User: How can an antibody grip a site where greasy helical side chains sit among charges and glycine-rich loops? The target is a bacterial enzyme of the catechol 2,3-dioxygenase-like lactoylglutathione lyase family, and the binder is an Fv.

Target: MLDHVSITVDDLDAAVRFYDAVLGELGHERVSSTGSAAGYGPRNSPDDDTHCYLSIVLGSPAPDDRHWAFRAGARADVVRFHALAMVNGGSDDGGVDERPEYHPGYFSAFVRDPSGNRLEAVHHRLCSG

Starting Fv: VH: EVQLVESGGGLVQPGRSLRLSCTTSGFTLKSFVISWFRQAPGKGLEWVGFIEIKAAGGTAEYAAFVKGRFTISRDDSRSIAYLQMTSLKPEDTAVYYCSRQVGLFGFLDYWGQGTLVTVSS VL: DILMTQTPLSLSVTPGQPASISCKSSQSLVDDDGYTLLYWYLQKPGQSPQLLIYEVSNRVSGVPERFSGSGSGTDFTLKIRRVEAEDVGVYYCMQNVQTPFTFGQGTKVEIK

Here is the predicted structure of the unmutated complex.
Amino acid sequence: MLDHVSITVDDLDAAVRFYDAVLGELGHERVSSTGSAAGYGPRNSPDDDTHCYLSIVLGSPAPDDRHWAFRAGARADVVRFHALAMVNGGSDDGGVDERPEYHPGYFSAFVRDPSGNRLEAVHHRLCSG
Amino acid sequence: EVQLVESGGGLVQPGRSLRLSCTTSGFTLKSFVISWFRQAPGKGLEWVGFIEIKAAGGTAEYAAFVKGRFTISRDDSRSIAYLQMTSLKPEDTAVYYCSRQVGLFGFLDYWGQGTLVTVSS
Amino acid sequence: DILMTQTPLSLSVTPGQPASISCKSSQSLVDDDGYTLLYWYLQKPGQSPQLLIYEVSNRVSGVPERFSGSGSGTDFTLKIRRVEAEDVGVYYCMQNVQTPFTFGQGTKVEIK
């Protein structure tokens, strides 16, 4: 569905600290860095278009209630995503909870990055493999 | 801004009871474990116990030296955690702190200023 | 219970000089997921404890780069490259790999 997502931040060094920690927990490494942007995850190419990647871009953010959700491999990864956000410049924004109104076993955490962008980590399965 | 404020400390005679409150603001209490610690005058820090988030069962665990005498509870709708102390002893004299804990065995990133409990005859 | 032993218990440092604090645990602090659950706290005079370092070596946001943590297994070290006046207080190592959570005895750092 998505090819890539761009998230605008107002302090790239603070953002890289934050995203390295929280996306690293979810298994996504920083793969590029410039003076104005950082990239996470493998990029698409003419021979391989199966990836969805994330760009963190220096600019003028306008955070609101829209959010981006990242898949977590286990409930423990959701809890740790939230914890790492707290100590790496982010903030709590709805916290860790089950949200069975979406489906049984929907387990997620909401945080804000240092620029106020809202993020979610979510695990869907009742039995994590 | 994240704040935890302990209240309810004071001078109390041995054998009596006291309830401490941990009033929280700047975060959603229901998403955090609350741990209680104490520090006797001039001494180091001791863990007293914690109360887990409701989503993970909402149970409490205690250090052996307070087992059966102290009870930790939480009221997430009012953003308050409690430490109920009974059968107080002179060795319970300490500054009591509450701390925000991310996850069950996670980071204790914010602490309150503490409230002094003095138990003496 | 996991015994946490800090050395030295007191340290008097000339401003601008390094400081080093050792913490030894009576058993491994590595959890089932491979994380080492060792933390460093500073309690400044008249204040509550503050978290400096999580999981051995990671500085909490806002902690100066002069603080560094290292170690593995049961042996850990906190270093302050150049001690400043604001660094005075009592430093504690702490484990939460299992209950009861336990602290070292504390290391009082003073400026001489």

Expert: It has to cover nonpolar surface without stranding the polar groups nearby. The structures here are models, and every statement about binding is a prediction from them, not a measurement. Numbering is sequential along each chain.

At the start, heavy-chain Phe32, Val102 and Phe107 and light-chain Tyr54 and Val60 cover a target helix carrying His82, Ala83, Leu84, Met86 and Val87. Heavy-chain Lys30 forms a salt bridge with target Asp97, and light-chain Glu55 forms another with target Arg80. Each mutant is built on, and compared with, the best design so far, the incumbent.

User: What happens with heavy-chain E52D and A55S plus light-chain V30L and N96G?

Expert: Predicted affinity falls. In CDR-H2, Ala55 only grazes target Asp97, whereas serine hydrogen-bonds to it. The other three positions have no steady target contact before or after, and heavy-chain Phe107 loses its contact with target Leu84. The new hydrogen bond is not enough to carry the set, but no single substitution can be blamed. The starting design stays.

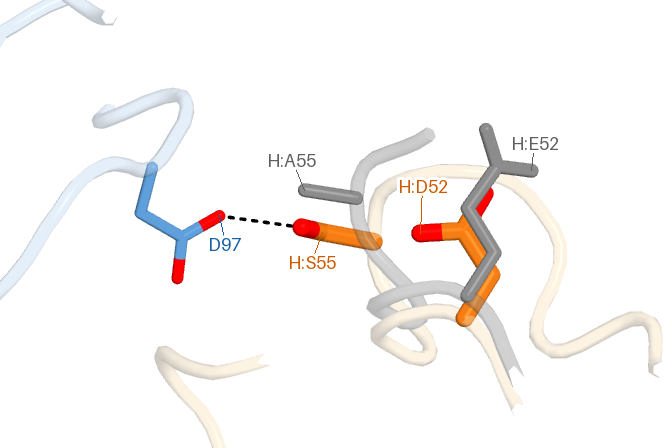
Heavy-chain A55S and E52D with target Asp97, with old side chains in gray, new ones in orange and target residues in blue. Only one of the repeated predictions is pictured each time, with dashes for its possible hydrogen bonds; a bond that most other predictions lack is treated as absent in the text.

User: What about light-chain S61Y, in CDR-L2?

Expert: It is predicted to improve binding. Serine makes a backbone-to-backbone hydrogen bond with target Val87 and rests against Asn88. Tyrosine keeps both and also reaches target Arg17 and Gly89. A broad ring plausibly suits this spot, since it can lie along an arginine side chain and approach the exposed backbone of a glycine. This mutant becomes the incumbent.

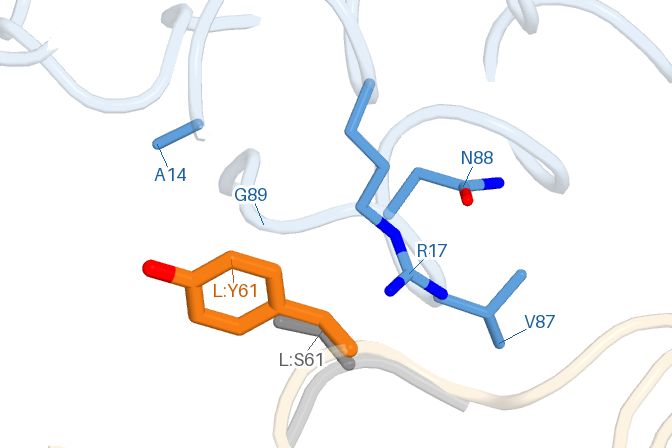
Light-chain S61Y with target Ala14, Arg17, Val87, Asn88 and Gly89.

User: And heavy-chain F105Y, in CDR-H3?

Expert: It is predicted to be tolerated, with essentially no change. Neither ring makes steady contact with the target, so the added hydroxyl apparently has little to act on. The incumbent keeps Phe105.

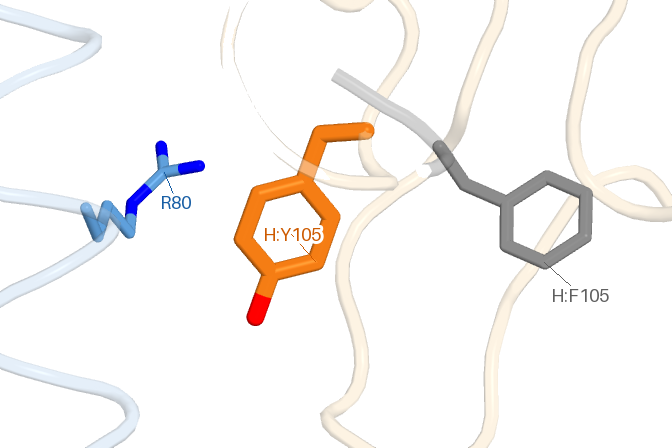
Heavy-chain F105Y with target Arg80.

User: How does light-chain Y61V fare?

Expert: The calculation disfavors it. Valine retains the backbone bond to target Val87 and touches Arg17 and Asn88, but no longer reaches Gly89. Heavy-chain Thr28 also loses its backbone hydrogen bond to target Asp92. A short, branched side chain probably covers less of this surface than the ring does, and Tyr61 stays.

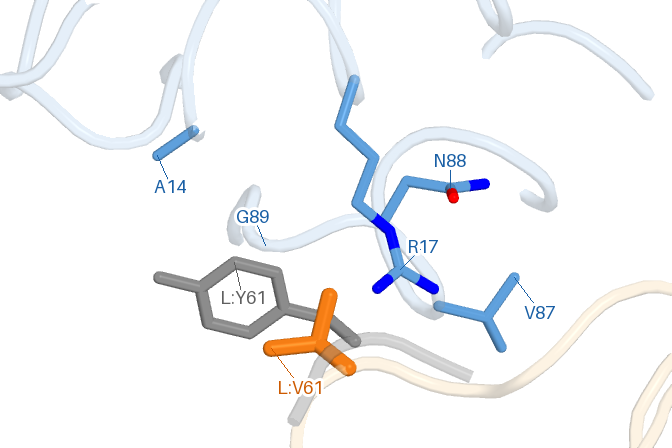
Light-chain Y61V with target Ala14, Arg17, Val87, Asn88 and Gly89.

User: What does light-chain Y61R do?

Expert: It is predicted to destabilize the complex severely. Arginine keeps all of tyrosine's contacts and adds target Ala14, so the contacts alone do not explain the drop. A likely cause is the positive charge placed beside target Arg17, perhaps along with the cost of ordering a flexible side chain. The incumbent is unchanged.

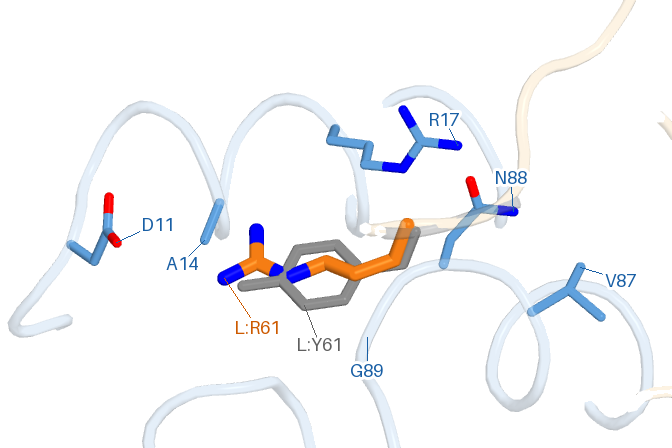
Light-chain Y61R with target Asp11, Ala14, Arg17, Val87, Asn88 and Gly89.

User: What about heavy-chain A55L?

Expert: Predicted affinity rises. Where alanine only brushes target Asp97, leucine settles against target Asp97, Glu98 and Phe107. Even acidic residues offer nonpolar surface along their carbon chains, and leucine seems long enough to use it. Leu55 joins light-chain Tyr61 in the new incumbent.

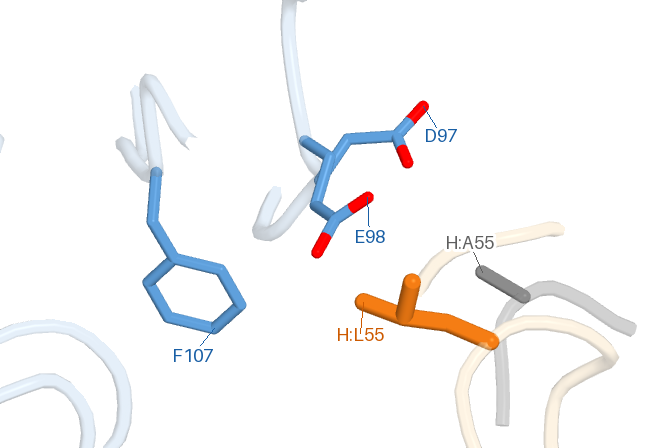
Heavy-chain A55L with target Asp97, Glu98 and Phe107.

User: And heavy-chain L55N?

Expert: This substitution is predicted to impair binding. Asparagine is close to leucine in size, but trades contact with target Asp97, Glu98 and Phe107 for a hydrogen bond to Asp97. An exposed carboxylate is already well served by water, so that bond probably repays little of the lost packing. Leucine is retained.

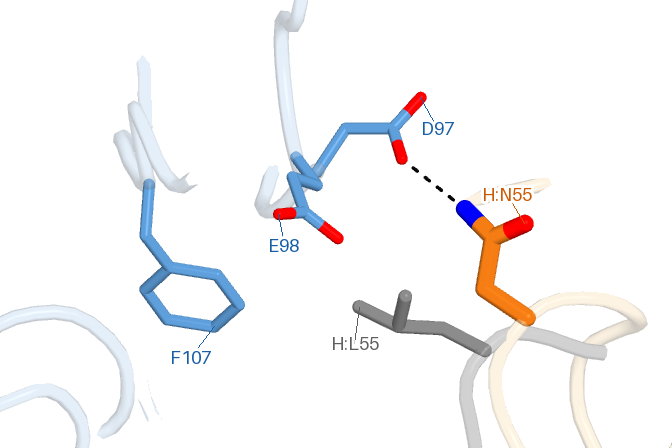
Heavy-chain L55N with target Asp97, Glu98 and Phe107.

User: What is the result of heavy-chain D109Y, in CDR-H3?

Expert: It is predicted to be highly damaging. Aspartate makes only glancing contact with target Met86 and Val87. With tyrosine, the complex cannot be modeled reliably, so there are no new contacts to interpret. The ring may crowd the interface, or the aspartate may help shape the loop, but both ideas are conjecture. Asp109 stays.

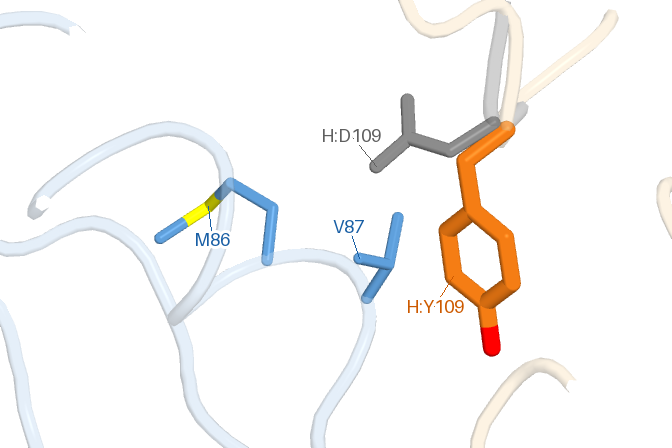
Heavy-chain D109Y with target Met86 and Val87.

User: How about heavy-chain S31Y, L104D and F105Y together with light-chain D31N?

Expert: The combination is favored by the calculation. In CDR-H1, Ser31 touches target Gly95 and hydrogen-bonds to the Val96 backbone. Tyrosine gives up that bond and spreads over Gly94, Gly95 and Asp97, plausibly another good fit of a ring to a glycine-rich loop. In CDR-H3, positions 104 and 105 previously lack steady contacts, but Asp104 now skims target Val79 and Tyr105 leans on Arg80. Light-chain position 31 has no steady contact either way.

Meanwhile, heavy-chain Thr28 loses its hydrogen bonds to target Asp92, and heavy-chain Leu55 leaves target Phe107. The credit belongs to the set, especially since F105Y alone is predicted to be neutral. All four substitutions enter the incumbent.

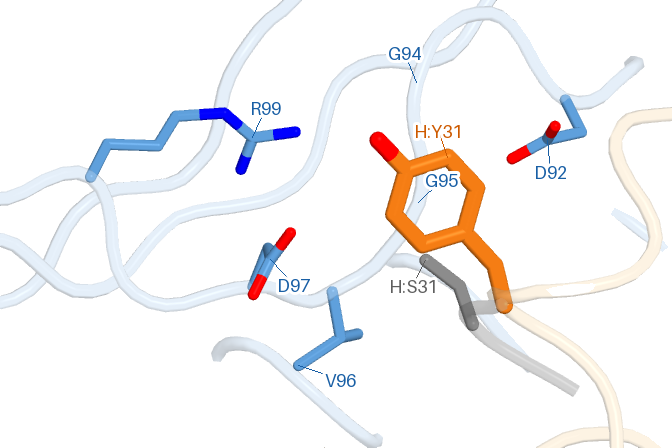
Heavy-chain S31Y with target Asp92, Gly94, Gly95, Val96, Asp97 and Arg99.

User: What happens with light-chain Y61D?

Expert: Predicted affinity falls. In this incumbent, the tyrosine covers target Ala14 as well as Arg17, Asn88 and Gly89. Aspartate forms a salt bridge with Arg17 and keeps Asn88, Gly89 and the backbone bond to Val87, but loses Ala14. The ring's coverage appears to be worth more than a complementary charge, which is costly to strip of water. Tyr61 remains.

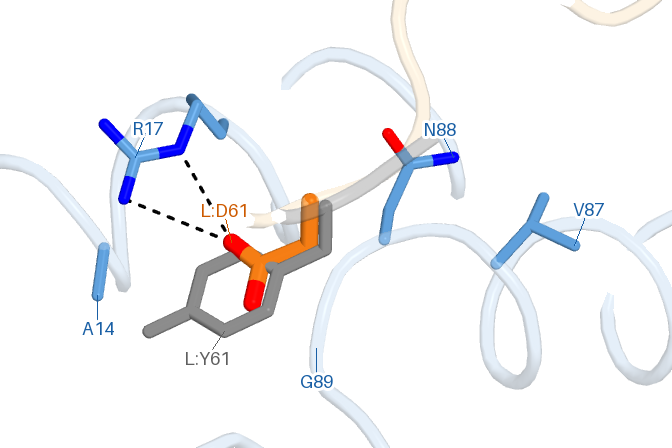
Light-chain Y61D with target Ala14, Arg17, Val87, Asn88 and Gly89.

User: And heavy-chain Y31H, F32Y and Y105N with light-chain Y61S?

Expert: Together they are predicted to destabilize the complex. On the heavy chain, His31 gains a hydrogen bond to target Asp97 but loses Gly94, while Tyr32 gains one to Asp92 but loses Met86. Asn105 has only a faint contact with target Arg80, and Leu55 slips off target Val96. Light-chain Ser61 gives up target Ala14 and Gly89.

The pattern suggests packing traded for polar bonds at a net loss, though only the serine at 61 has been compared with tyrosine on its own. The incumbent stands.

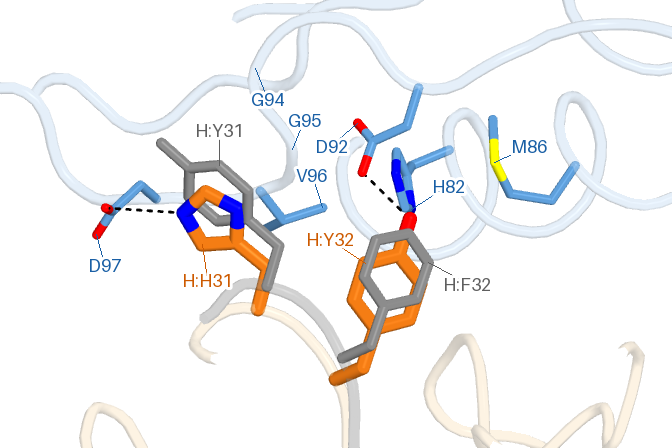
Heavy-chain Y31H and F32Y with target His82, Met86, Asp92, Gly94, Gly95, Val96 and Asp97.

User: What does heavy-chain R100E do, at the base of CDR-H3?

Expert: The calculation strongly disfavors it. Arginine is only marginally in touch with target Met86, and glutamate has no steady target contact. Elsewhere on the heavy chain, Val102 loses target Met86 and Leu55 loses Val96, while Asp109 gains contact with Val87. These shifts suggest that the arginine helps position the loop and that reversing its charge disturbs the fit. Arg100 is kept.

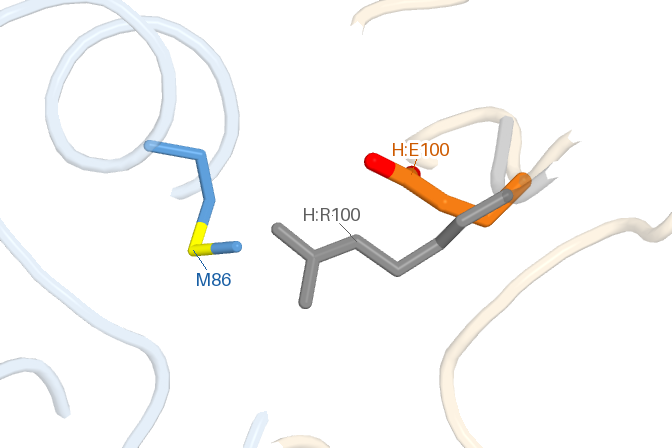
Heavy-chain R100E with target Met86.

User: How do heavy-chain K30S, G103R and Y105F fare with light-chain Y61V?

Expert: Predicted affinity falls sharply. On the heavy chain, Ser30 cannot replace lysine's salt bridge to target Asp97. Gly103 lightly touches target Val79, and the much larger arginine adds only fleeting contacts with target Val96 and Phe107. Phe105 keeps target Arg80 and adds Val79, while Leu55 loses Val96. Light-chain Val61 loses target Ala14.

Y61V is already disfavored alone. The broken salt bridge and the replaced glycine may add to the damage, but their shares cannot be separated. None of these is carried forward.

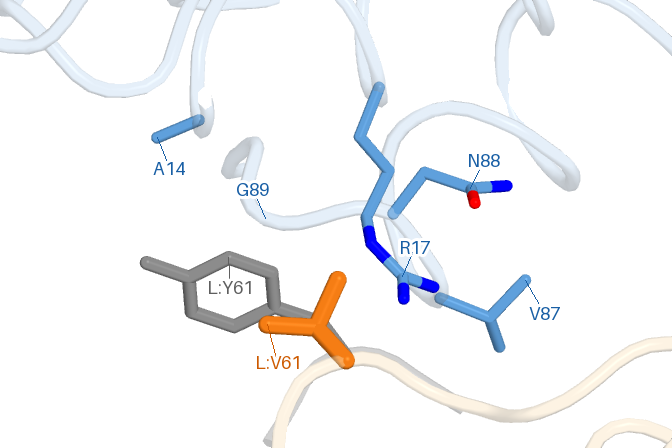
Light-chain Y61V with target Ala14, Arg17, Val87, Asn88 and Gly89.

User: What about heavy-chain K54Q with light-chain Y35A, L38R and Y61S?

Expert: This mutant is predicted to impair binding greatly. No trustworthy arrangement of the complex emerges, so only the old contacts can be read. Light-chain Tyr35 lies against target Arg80, and Tyr61 covers the patch around Arg17, while heavy-chain Lys54 and light-chain Leu38 have no steady target contact. Removing two interface rings is a plausible cause, though the new arginine could also disturb the Fv. The incumbent holds.

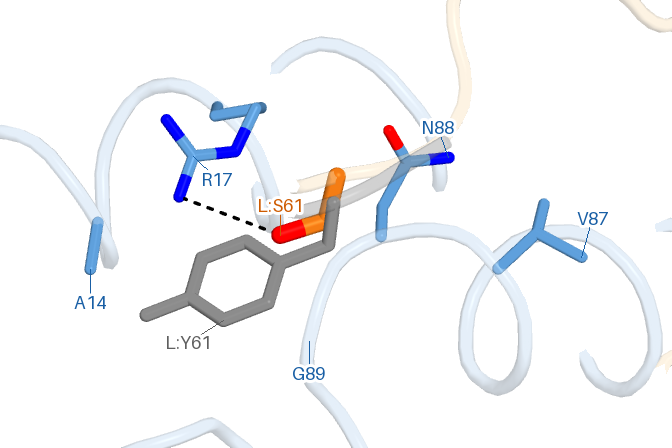
Light-chain Y61S with target Ala14, Arg17, Val87, Asn88 and Gly89.

User: Which design comes out best overall?

Expert: The one carrying heavy-chain S31Y, A55L, L104D and F105Y with light-chain D31N and S61Y. It is predicted to bind far better than the start, and its interface is modeled with confidence.

Final Fv: VH: EVQLVESGGGLVQPGRSLRLSCTTSGFTLKYFVISWFRQAPGKGLEWVGFIEIKLAGGTAEYAAFVKGRFTISRDDSRSIAYLQMTSLKPEDTAVYYCSRQVGDYGFLDYWGQGTLVTVSS VL: DILMTQTPLSLSVTPGQPASISCKSSQSLVNDDGYTLLYWYLQKPGQSPQLLIYEVSNRVYGVPERFSGSGSGTDFTLKIRRVEAEDVGVYYCMQNVQTPFTFGQGTKVEIK

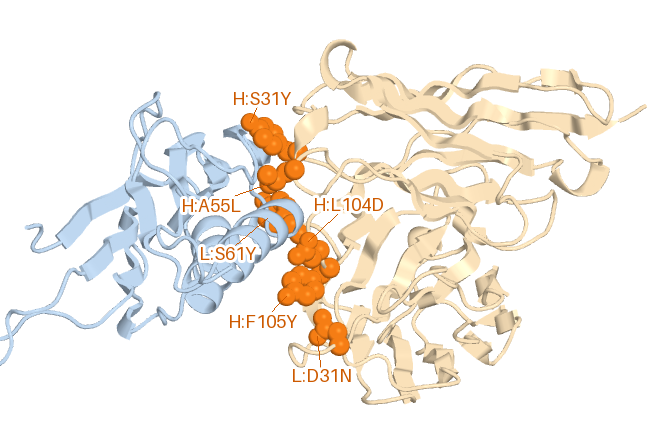
The whole final complex, with the target in pale blue, the binder in pale orange and side chains that differ from the start as orange spheres.

User: So what does this target want from a binder?

Expert: The predictions favor a nonpolar core with broad side chains around it. Heavy-chain Phe32, Val102 and Phe107 and light-chain Tyr54 and Val60 cover the target helix from His82 to Val87. Salt bridges flank this core, from heavy-chain Lys30 to target Asp97 and from light-chain Glu55 to target Arg80, which also contacts light-chain Tyr35 and heavy-chain Tyr105.

The clearest preferences are tyrosine at light-chain 61, over target Arg17, Asn88 and Gly89, and leucine at heavy-chain 55, against the target's Val96 to Glu98 loop. Heavy-chain Tyr31 on target Gly94 and Gly95 fits the same pattern, but is supported only as part of a set.

The predictions argue against small or charged side chains at light-chain 61, especially arginine, and against exchanging packing for an isolated hydrogen bond. They also favor keeping heavy-chain Arg100 and Asp109, where a charge reversal and a bulky ring, respectively, are predicted to be very costly despite the slight contact these residues make with the target.